Interviewer: How does a small helical protein grip a surface where greasy side chains lie among charged ones? That is the problem posed by this carboxymuconolactone decarboxylase family protein from Streptomyces zaomyceticus.

The target sequence is: MVNHVVDSIPIGDTVPVDMPTRTANAVALLKESPETLDAFLELSRTFESTTLDPHSRETVILTVAGRNQCHLCVDMHEARMAALGPAPDPERLAAVRLFTLRVLASSGAVSDEELAAFHAHGYTRRNALEVVLGIGAYTLSTFANRLTRAA

The starting 76-residue minibinder is: MTPRELLDRFFEDALREIDEAEDPREARRVFAQMRYIFSPFGAYIKAQGLEDEDELLARLRERLRRVRERFEEKIR

Here is the predicted structure of the unmutated complex.
């Protein structure tokens, strides 16, 4: 069984696999290449240590996960976003989402105008590089999850 | 399986995997996996709306601490 789901998962007409189990199953599939798993775990840890605020970090991840159609990643990070509570500045989050999409679409060659718009919401040049780190980390996991059928 | 039982199972499996690891890299990977799972597990517990939510979150923190300690002992 690809998912190590325990038969005693709580009952109902439809009982979805809990998020910890879904996450652990995806990790197990990625561990077919231990080096790849190690790299992702370190990139994820490093991204969480950046100067981006938690709402911005989840916004970057959700943007990548949605674009790459990784439903597990979307579900997991929507849950993490909800656990953070309401964002104090939704327009700022819309800006980092747009910037993330522009980096992806342009392969990093965002225009000076796009970069200036990002900075106008209080994001630094350091934050722009941290968005790139998040894109790298979560492209790795979303591609791997889609490839291994974890998503 | 209750949230407490699921939590205990995940972390007991992690401790066993660290104990069985043949090299430090494997033990480090197990700890890194549990550190990564910590936040989704916390979100899962909060989503349940249980009366003992605070106790379960404290237990989750304690369990991760124990896994870290076991990993550090393994690589000592």
């Amino acid at each position: 069984m690809v998912n190590h789901v325990v038969d005693s998962i709580p009952i109902g007409d439809t009982v979805p696999v809990d998020m910890p189990t879904r996450t652990a199953n995806a990790v197990a599939l990625l561990k077919e290449s231990p080096e790849t798993l190690d790299a992702f775990l370190e990139l994820s840890r490093t991204f969480e240590s950046t100067t981006l605020d938690p709402h911005s970090r989840e916004t970057v991840i959700l943007t990548v996960a949605g674009r790459n159609q990784c439903h597990l990643c979307v579900d997991m990070h929507e849950a993490r976003m909800a656990a953070l509570g309401p964002a104090p500045d939704p327009e700022r989050l819309a800006a980092v989402r747009l910037f993330t999409l522009r980096v992806l679409a342009s392969s990093g060659a965002v225009s000076d105008e796009e970069l200036a718009a990002f900075h106008a919401h209080g994001y630094t040049r350091r934050n722009a590089l941290e968005v790139v780190l998040g894109i790298g980390a979560y492209t790795l996991s979303t591609f791997a999850n889609r490839l291994t059928r974890a998503a | 399986m209750t949230p407490r039982e699921l939590l205990d199972r995940f972390f007991e499996d992690a401790l066993r995997e660290i104990d069985e690891a043949e090299d430090p890299r494997e033990a480090r990977r197990v700890f890194a996996q549990m550190r990564y799972i910590f936040s989704p597990f916390g979100a899962y517990i909060k989503a349940q709306g249980l009366e003992d939510e605070d106790e379960l979150l404290a237990r989750l923190r304690e369990r991760l601490r124990r896994v870290r300690e076991r990993f550090e002992e393994k690589i000592r």

Designer: It has to cover nonpolar patches without stranding charges. Every structure and binding outcome here is computed, not measured. Mutations are always in the binder, and each candidate is compared with the reference, the best design so far.

Interviewer: Phe41, in the binder's second helix, rests on target Pro20. What happens to binding with Phe41Thr?

Designer: Predicted binding gets much weaker. Threonine only grazes Pro20, the binder shifts, and its Tyr44 loses target Asp18. The ring's reach probably matters.

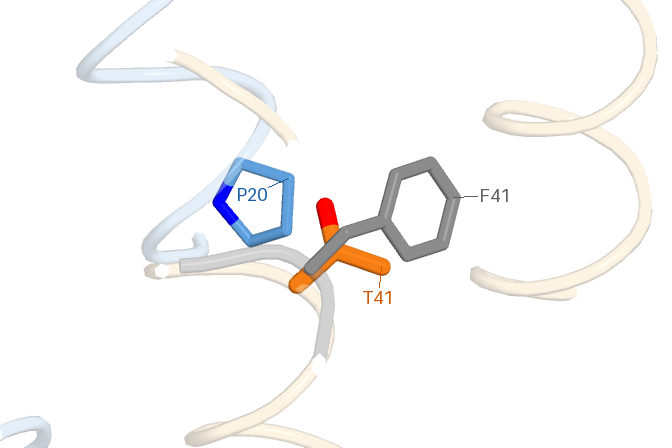
Phe41Thr beside target Pro20, with the old side chain gray, the new orange and target residues blue. Only one of the repeated predictions is pictured each time, with dashes for its possible hydrogen bonds; a bond that most other predictions lack is treated as absent in the text.

Interviewer: Arg9 has no steady partner, Arg29 touches target Lys31 and Leu37 and pairs with Asp38, and Arg35 and Ser39 meet target Arg45 and Arg80. True or false: Arg9Ala, Arg29Lys, Arg35Lys and Ser39Glu together boost affinity.

Designer: False; predicted affinity drops sharply. No reliable binding arrangement emerges, and no single mutation can be blamed.

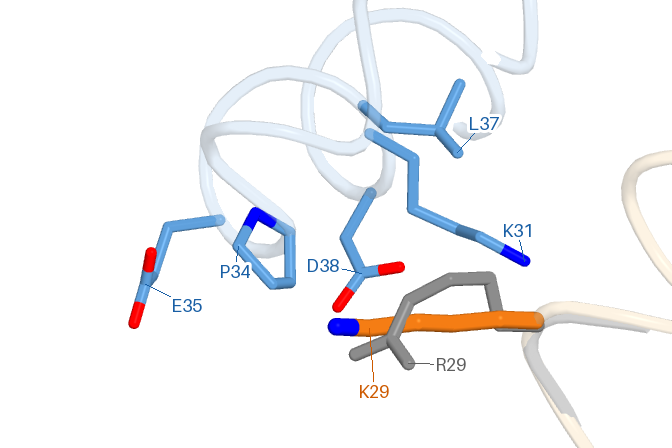
Arg29Lys overlaid on the earlier pose, near target Lys31, Leu37 and Asp38.

Interviewer: Phe10, in the first helix, covers target Pro20, Thr21 and Ala24. Will Phe10Val engage the target more strongly?

Designer: No, far less strongly in the prediction, with the binder's placement uncertain. Valine is hydrophobic but probably too short to span that patch.

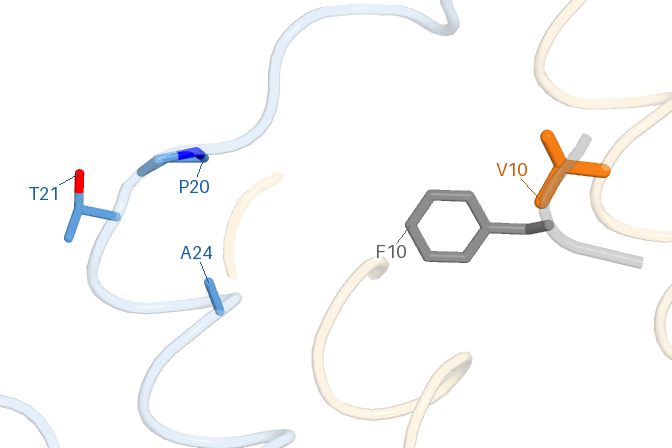
Phe10Val with target Pro20, Thr21 and Ala24.

Interviewer: Ala32 touches target Leu41, while Phe10 and Phe41 share target Pro20 and Ser39 meets Arg80. Rate Phe10Trp, Ala32Ile, Ser39Leu and Phe41Leu together: positive, negative or null for affinity?

Designer: Strongly negative, most likely. The model finds no convincing fit. Reshaping so many contacts may spoil the packing, though every replacement is hydrophobic.

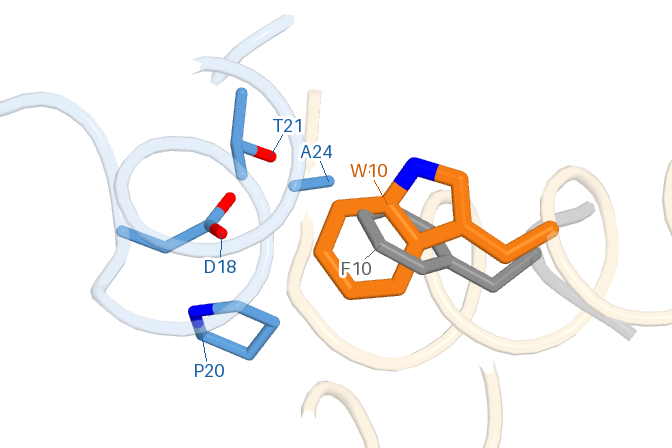
Phe10Trp overlaid on the earlier pose, near target Pro20, Thr21 and Ala24.

Interviewer: Arg29, in the second helix, forms that salt bridge with target Asp38. What happens with Arg29Val alone?

Designer: Binding is expected to weaken greatly, with no dependable docking. A short nonpolar side chain presumably leaves Asp38 without a partner.

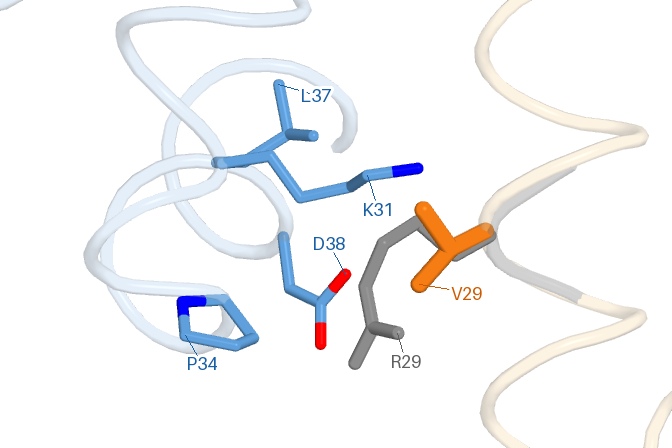
Arg29Val overlaid on the earlier pose, near target Leu37 and Asp38.

Interviewer: Met1 has no lasting contact; Phe10, Ala32 and Arg35 meet the target's Pro20 patch, Leu41 and Arg45. True or false: Met1Leu, Phe10Thr, Ala32Arg and Arg35Ile boost affinity.

Designer: False; computed affinity falls steeply, and the complex is poorly defined. Losing the Phe10 ring might suffice, as with valine, but the effects are entangled.

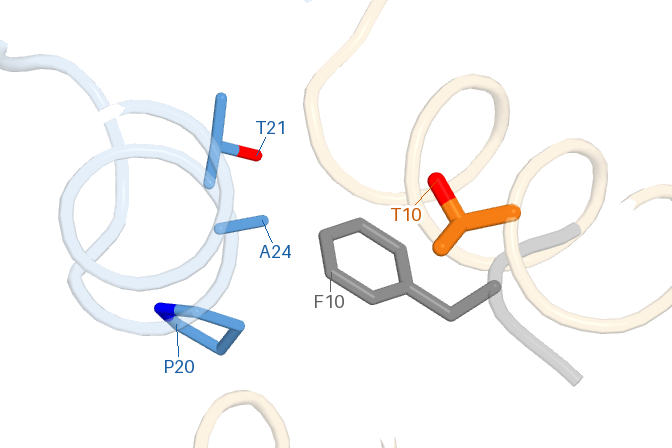
Phe10Thr overlaid on the earlier pose, near target Pro20, Thr21 and Ala24.

Interviewer: Tyr36 lies against target Thr23, Val27, Phe40, Leu41 and Ser44. Binder Phe10, Phe41 and Tyr44 surround target Pro20. Will Phe10Tyr, Tyr36Lys, Phe41Tyr and Tyr44Phe strengthen engagement?

Designer: No, the prediction is far weaker, without a trustworthy orientation. Lysine's charge in a largely nonpolar site is a plausible cause, though the aromatic swaps could contribute.

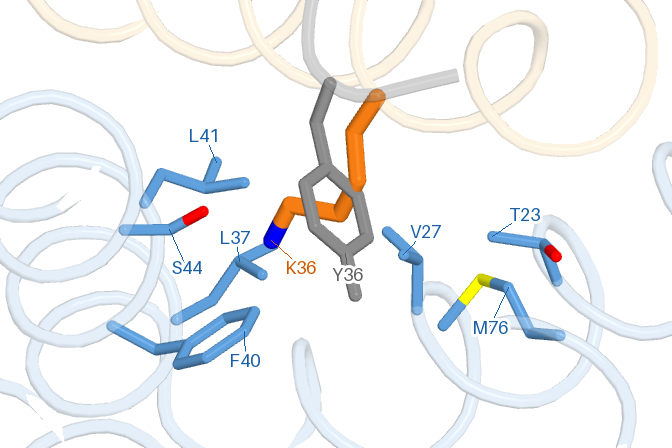
Tyr36Lys overlaid on the earlier pose, near target Val27, Phe40 and Leu41.

Interviewer: Pro24, in the binder's second helix, has no steady target contact. How do you rate Pro24Glu?

Designer: Positive, most likely, and it becomes the reference. Glutamate has no regular partner either, so contacts don't explain the predicted gain. It may suit the helix better.

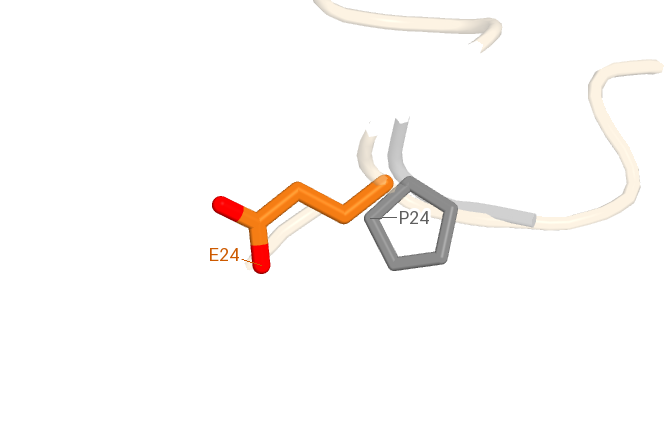
Pro24Glu, with no target residue close enough to draw.

Interviewer: Arg35 leans on target Arg45. What happens with Arg35Tyr?

Designer: Modelled binding gets much weaker, and the binder finds no clear seat. A rigid ring may fit badly where a flexible chain can adapt.

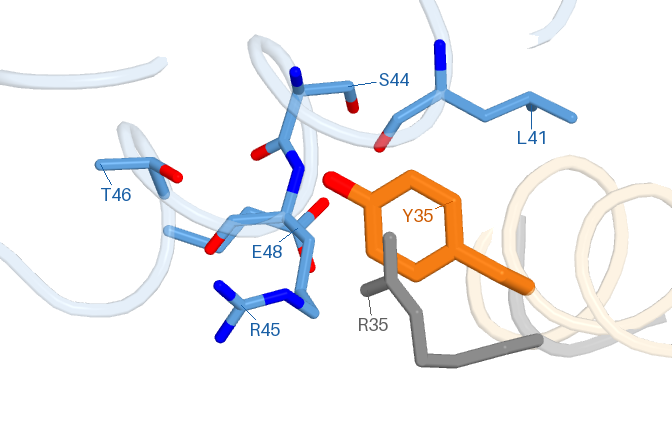
Arg35Tyr overlaid on the earlier pose, near target Ser44 and Arg45.

Interviewer: Pro40, in the second helix, touches target Met76. True or false: Pro40His boosts affinity.

Designer: True, predicted affinity goes up, and this is the new reference. Histidine reaches target Thr23, Met76, His77 and Arg80, apparently filling space that proline leaves open. The binder shifts: its Glu17 gains a salt bridge and Gln33 a hydrogen bond to target Lys31, while Arg35 leaves target Arg45.

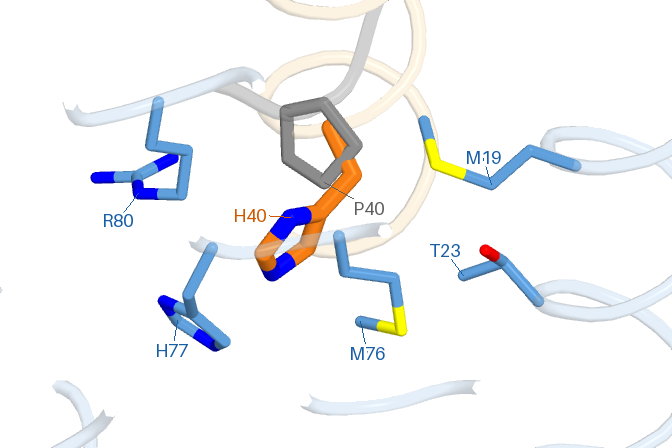
Pro40His among target Thr23, Met76, His77 and Arg80.

Interviewer: Ser39 now hydrogen-bonds to target Arg80. Will Ser39Trp engage more strongly?

Designer: No, much less strongly by prediction, with no settled complex. Tryptophan removes the hydroxyl and probably crowds the site.

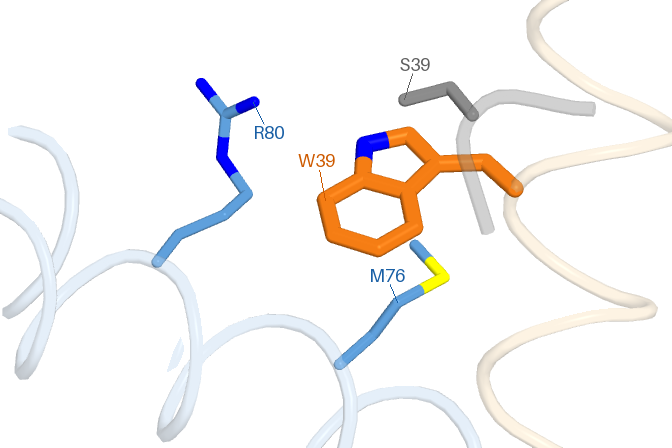
Ser39Trp with target Met76 and Arg80.

Interviewer: Pro3, early in the first helix, touches target Val17. Your rating for Pro3Val?

Designer: Null, most likely, so the reference stands. Valine doesn't hold that contact in the model, suggesting it contributes little.

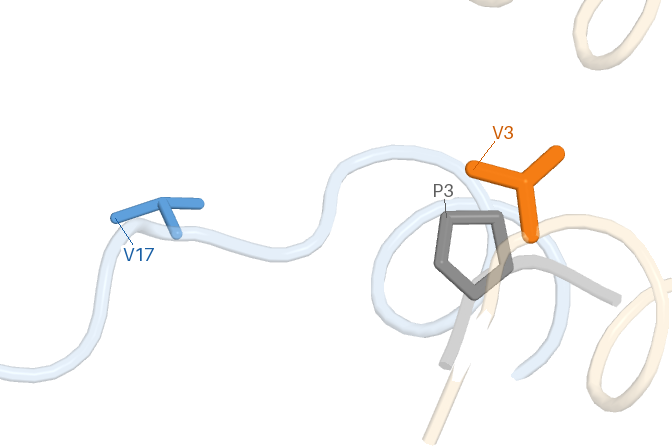
Pro3Val near target Val17.

Interviewer: Gln33 touches target Val27 and bonds to Lys31, Pro3 meets Val17, and binder Glu51 and Leu64 lack steady contacts. What happens with Pro3Val, Gln33Ser, Glu51Ala and Leu64Phe?

Designer: Predicted binding improves, and all four enter the reference. Val3 touches target Val17, and Ser33 just brushes Val27, Leu37 and Leu41. Ala51 and Phe64 stay off the interface, and binder Glu17 loses its salt bridge. Pro3Val alone was neutral, and the contacts don't reveal what helps.

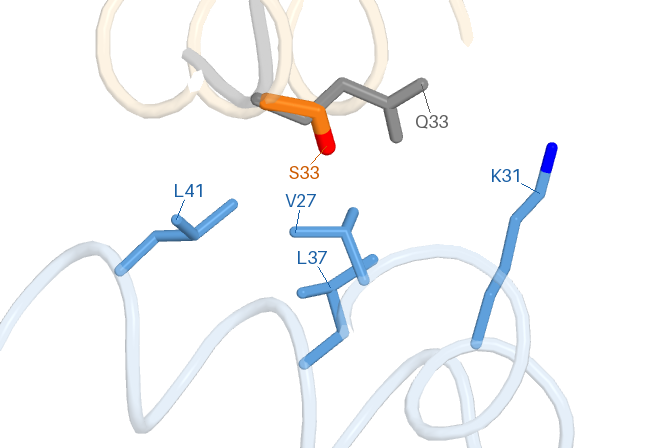
Gln33Ser near target Val27, Lys31, Leu37 and Leu41.

Interviewer: His40 nestles against target Met76, His77 and Arg80. True or false: His40Val boosts affinity.

Designer: False; expected affinity plunges, and the docking becomes doubtful. Like proline, valine probably lacks histidine's reach and polar ring.

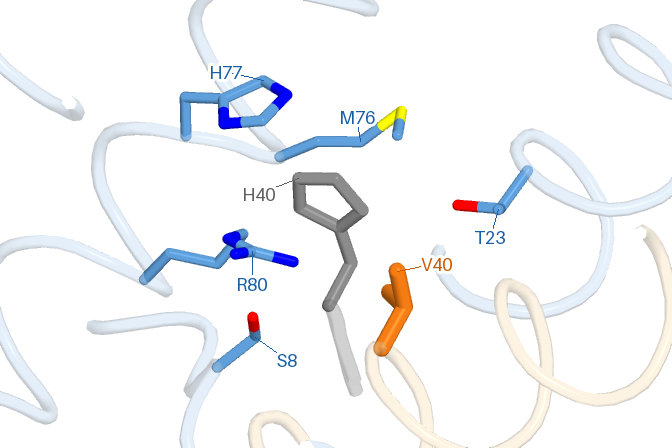
His40Val with target Met76, His77 and Arg80.

Interviewer: Arg29 now touches target Pro34 and Leu37 and still pairs with Asp38. Will Arg29Gln engage more strongly?

Designer: No, about as strongly in the model, so arginine stays. Glutamine hydrogen-bonds to target Asp38 and the Pro34 backbone, while binder Arg25 takes over the salt bridge. That compensation may be what valine couldn't provide.

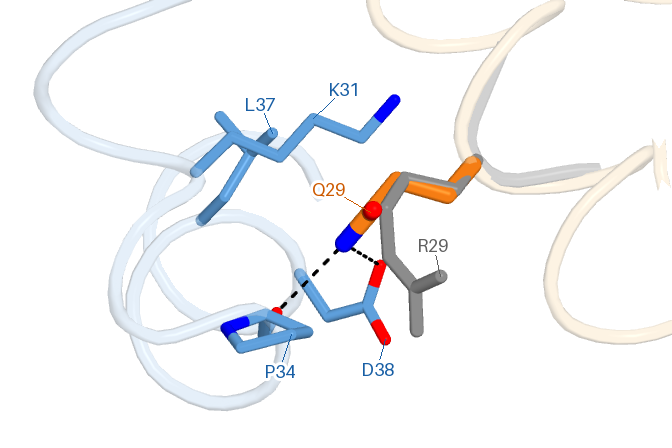
Arg29Gln with target Pro34, Leu37 and Asp38.

Interviewer: Leu6 touches target Val17 and Pro20, Ala32 touches Leu41, Ile37 covers Ala24 and Val27, and Ala43 meets Arg80. Rate Leu6Arg, Ala32Phe, Ile37Phe and Ala43Trp.

Designer: Strongly negative, most likely. In the shifted model, Arg6 bonds to the target's Asp7 backbone, Phe32 keeps Leu41, Phe37 moves to Pro20, and Trp43 touches Arg80 and Ala83. Binder Ser39 loses its hydrogen bond. The combined bulk may displace the helices.

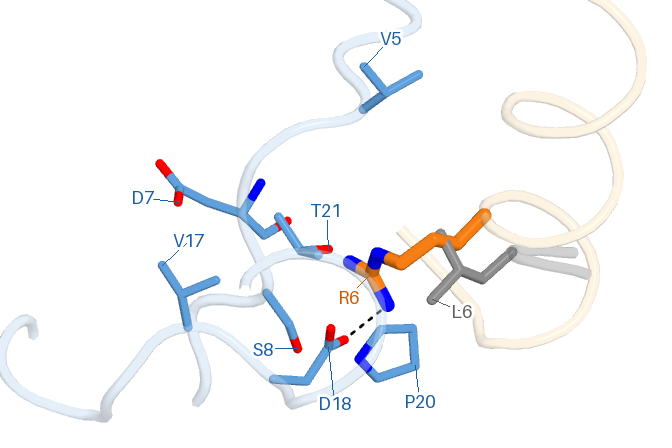
Leu6Arg near target Asp7, Val17 and Pro20.

Interviewer: Val30, in the second helix, has no stable target partner. What happens with Val30Thr?

Designer: Nothing really; predicted binding is roughly unchanged, and valine stays. The similarly shaped threonine also makes no steady contact, though binder Arg25 gains a salt bridge with target Asp38.

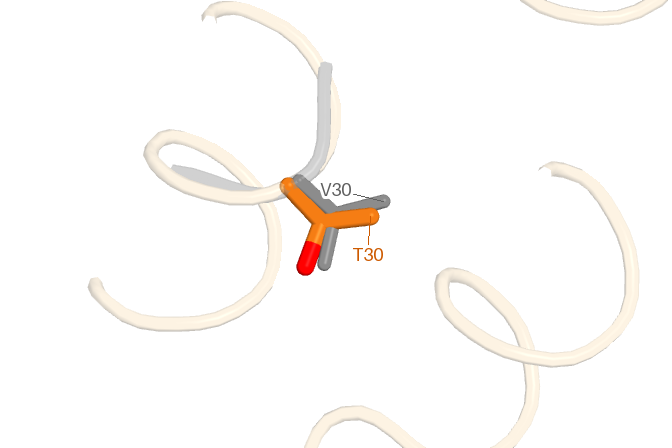
Val30Thr, with no target residue close enough to draw.

Interviewer: Tyr36 now contacts target Val27, Phe40, Leu41 and Met76. True or false: Tyr36Asn boosts affinity.

Designer: False; predicted affinity falls far, leaving no credible arrangement. A small amide presumably cannot cover this hydrophobic surface, which fits the earlier lysine result.

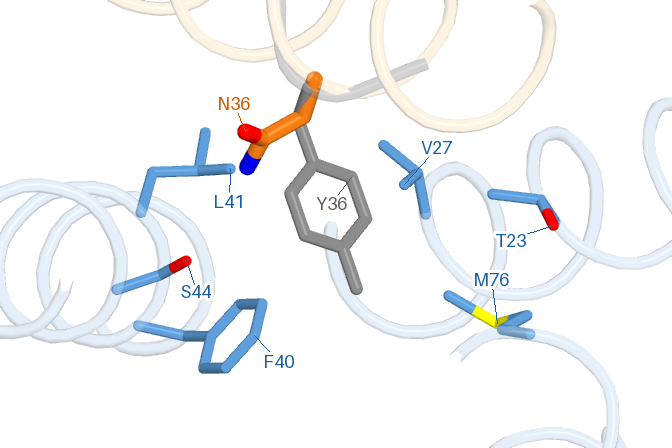
Tyr36Asn overlaid on the earlier pose, near target Val27, Phe40, Leu41 and Met76.

Interviewer: Ala43, in the second helix, sits against target Arg80. Will Ala43Leu engage more strongly?

Designer: No, far less strongly, the prediction says. Leucine still touches Arg80, and binder Glu17 regains its salt bridge with target Lys31, so the contacts offer no explanation. Space may be tight here.

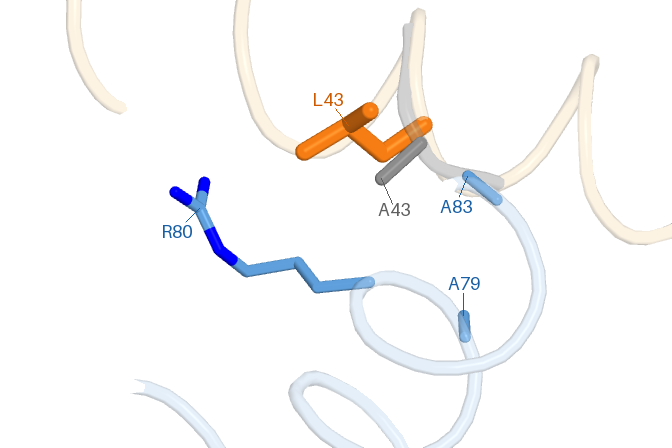
Ala43Leu beside target Ala79, Arg80 and Ala83.

Interviewer: Which design comes out best?

Designer: The one carrying Pro3Val, Pro24Glu, Gln33Ser, Pro40His, Glu51Ala and Leu64Phe. It is predicted to bind far better than the start, with a confidently modelled interface.

Its sequence is: MTVRELLDRFFEDALREIDEAEDEREARRVFASMRYIFSHFGAYIKAQGLADEDELLARLRERFRRVRERFEEKIR

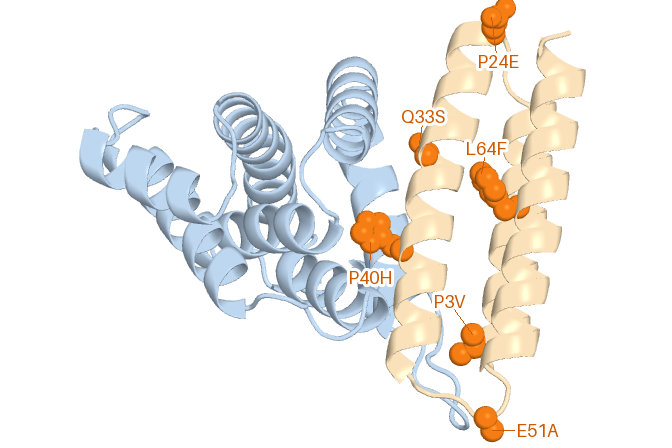
The final complex, target pale blue and binder pale orange, with side chains that differ from the start as orange spheres.

Interviewer: So what does this target want from a binder?

Designer: The predictions favor aromatic rings on its nonpolar patches: binder Phe10 and Phe41 around target Pro20, and Tyr36 against target Val27, Phe40, Leu41 and Met76. Binder Leu6, Ile37 and Tyr44 extend that packing, though none is tested alone. Facing target Arg80, they favor histidine at binder position 40, with small Ser39 and Ala43 close by. Position 29 suits a long polar side chain, arginine or glutamine, that can partner target Asp38. They argue against shrinking the rings, putting valine at 29 or 40, tyrosine at 35, or bulk at 39 and 43.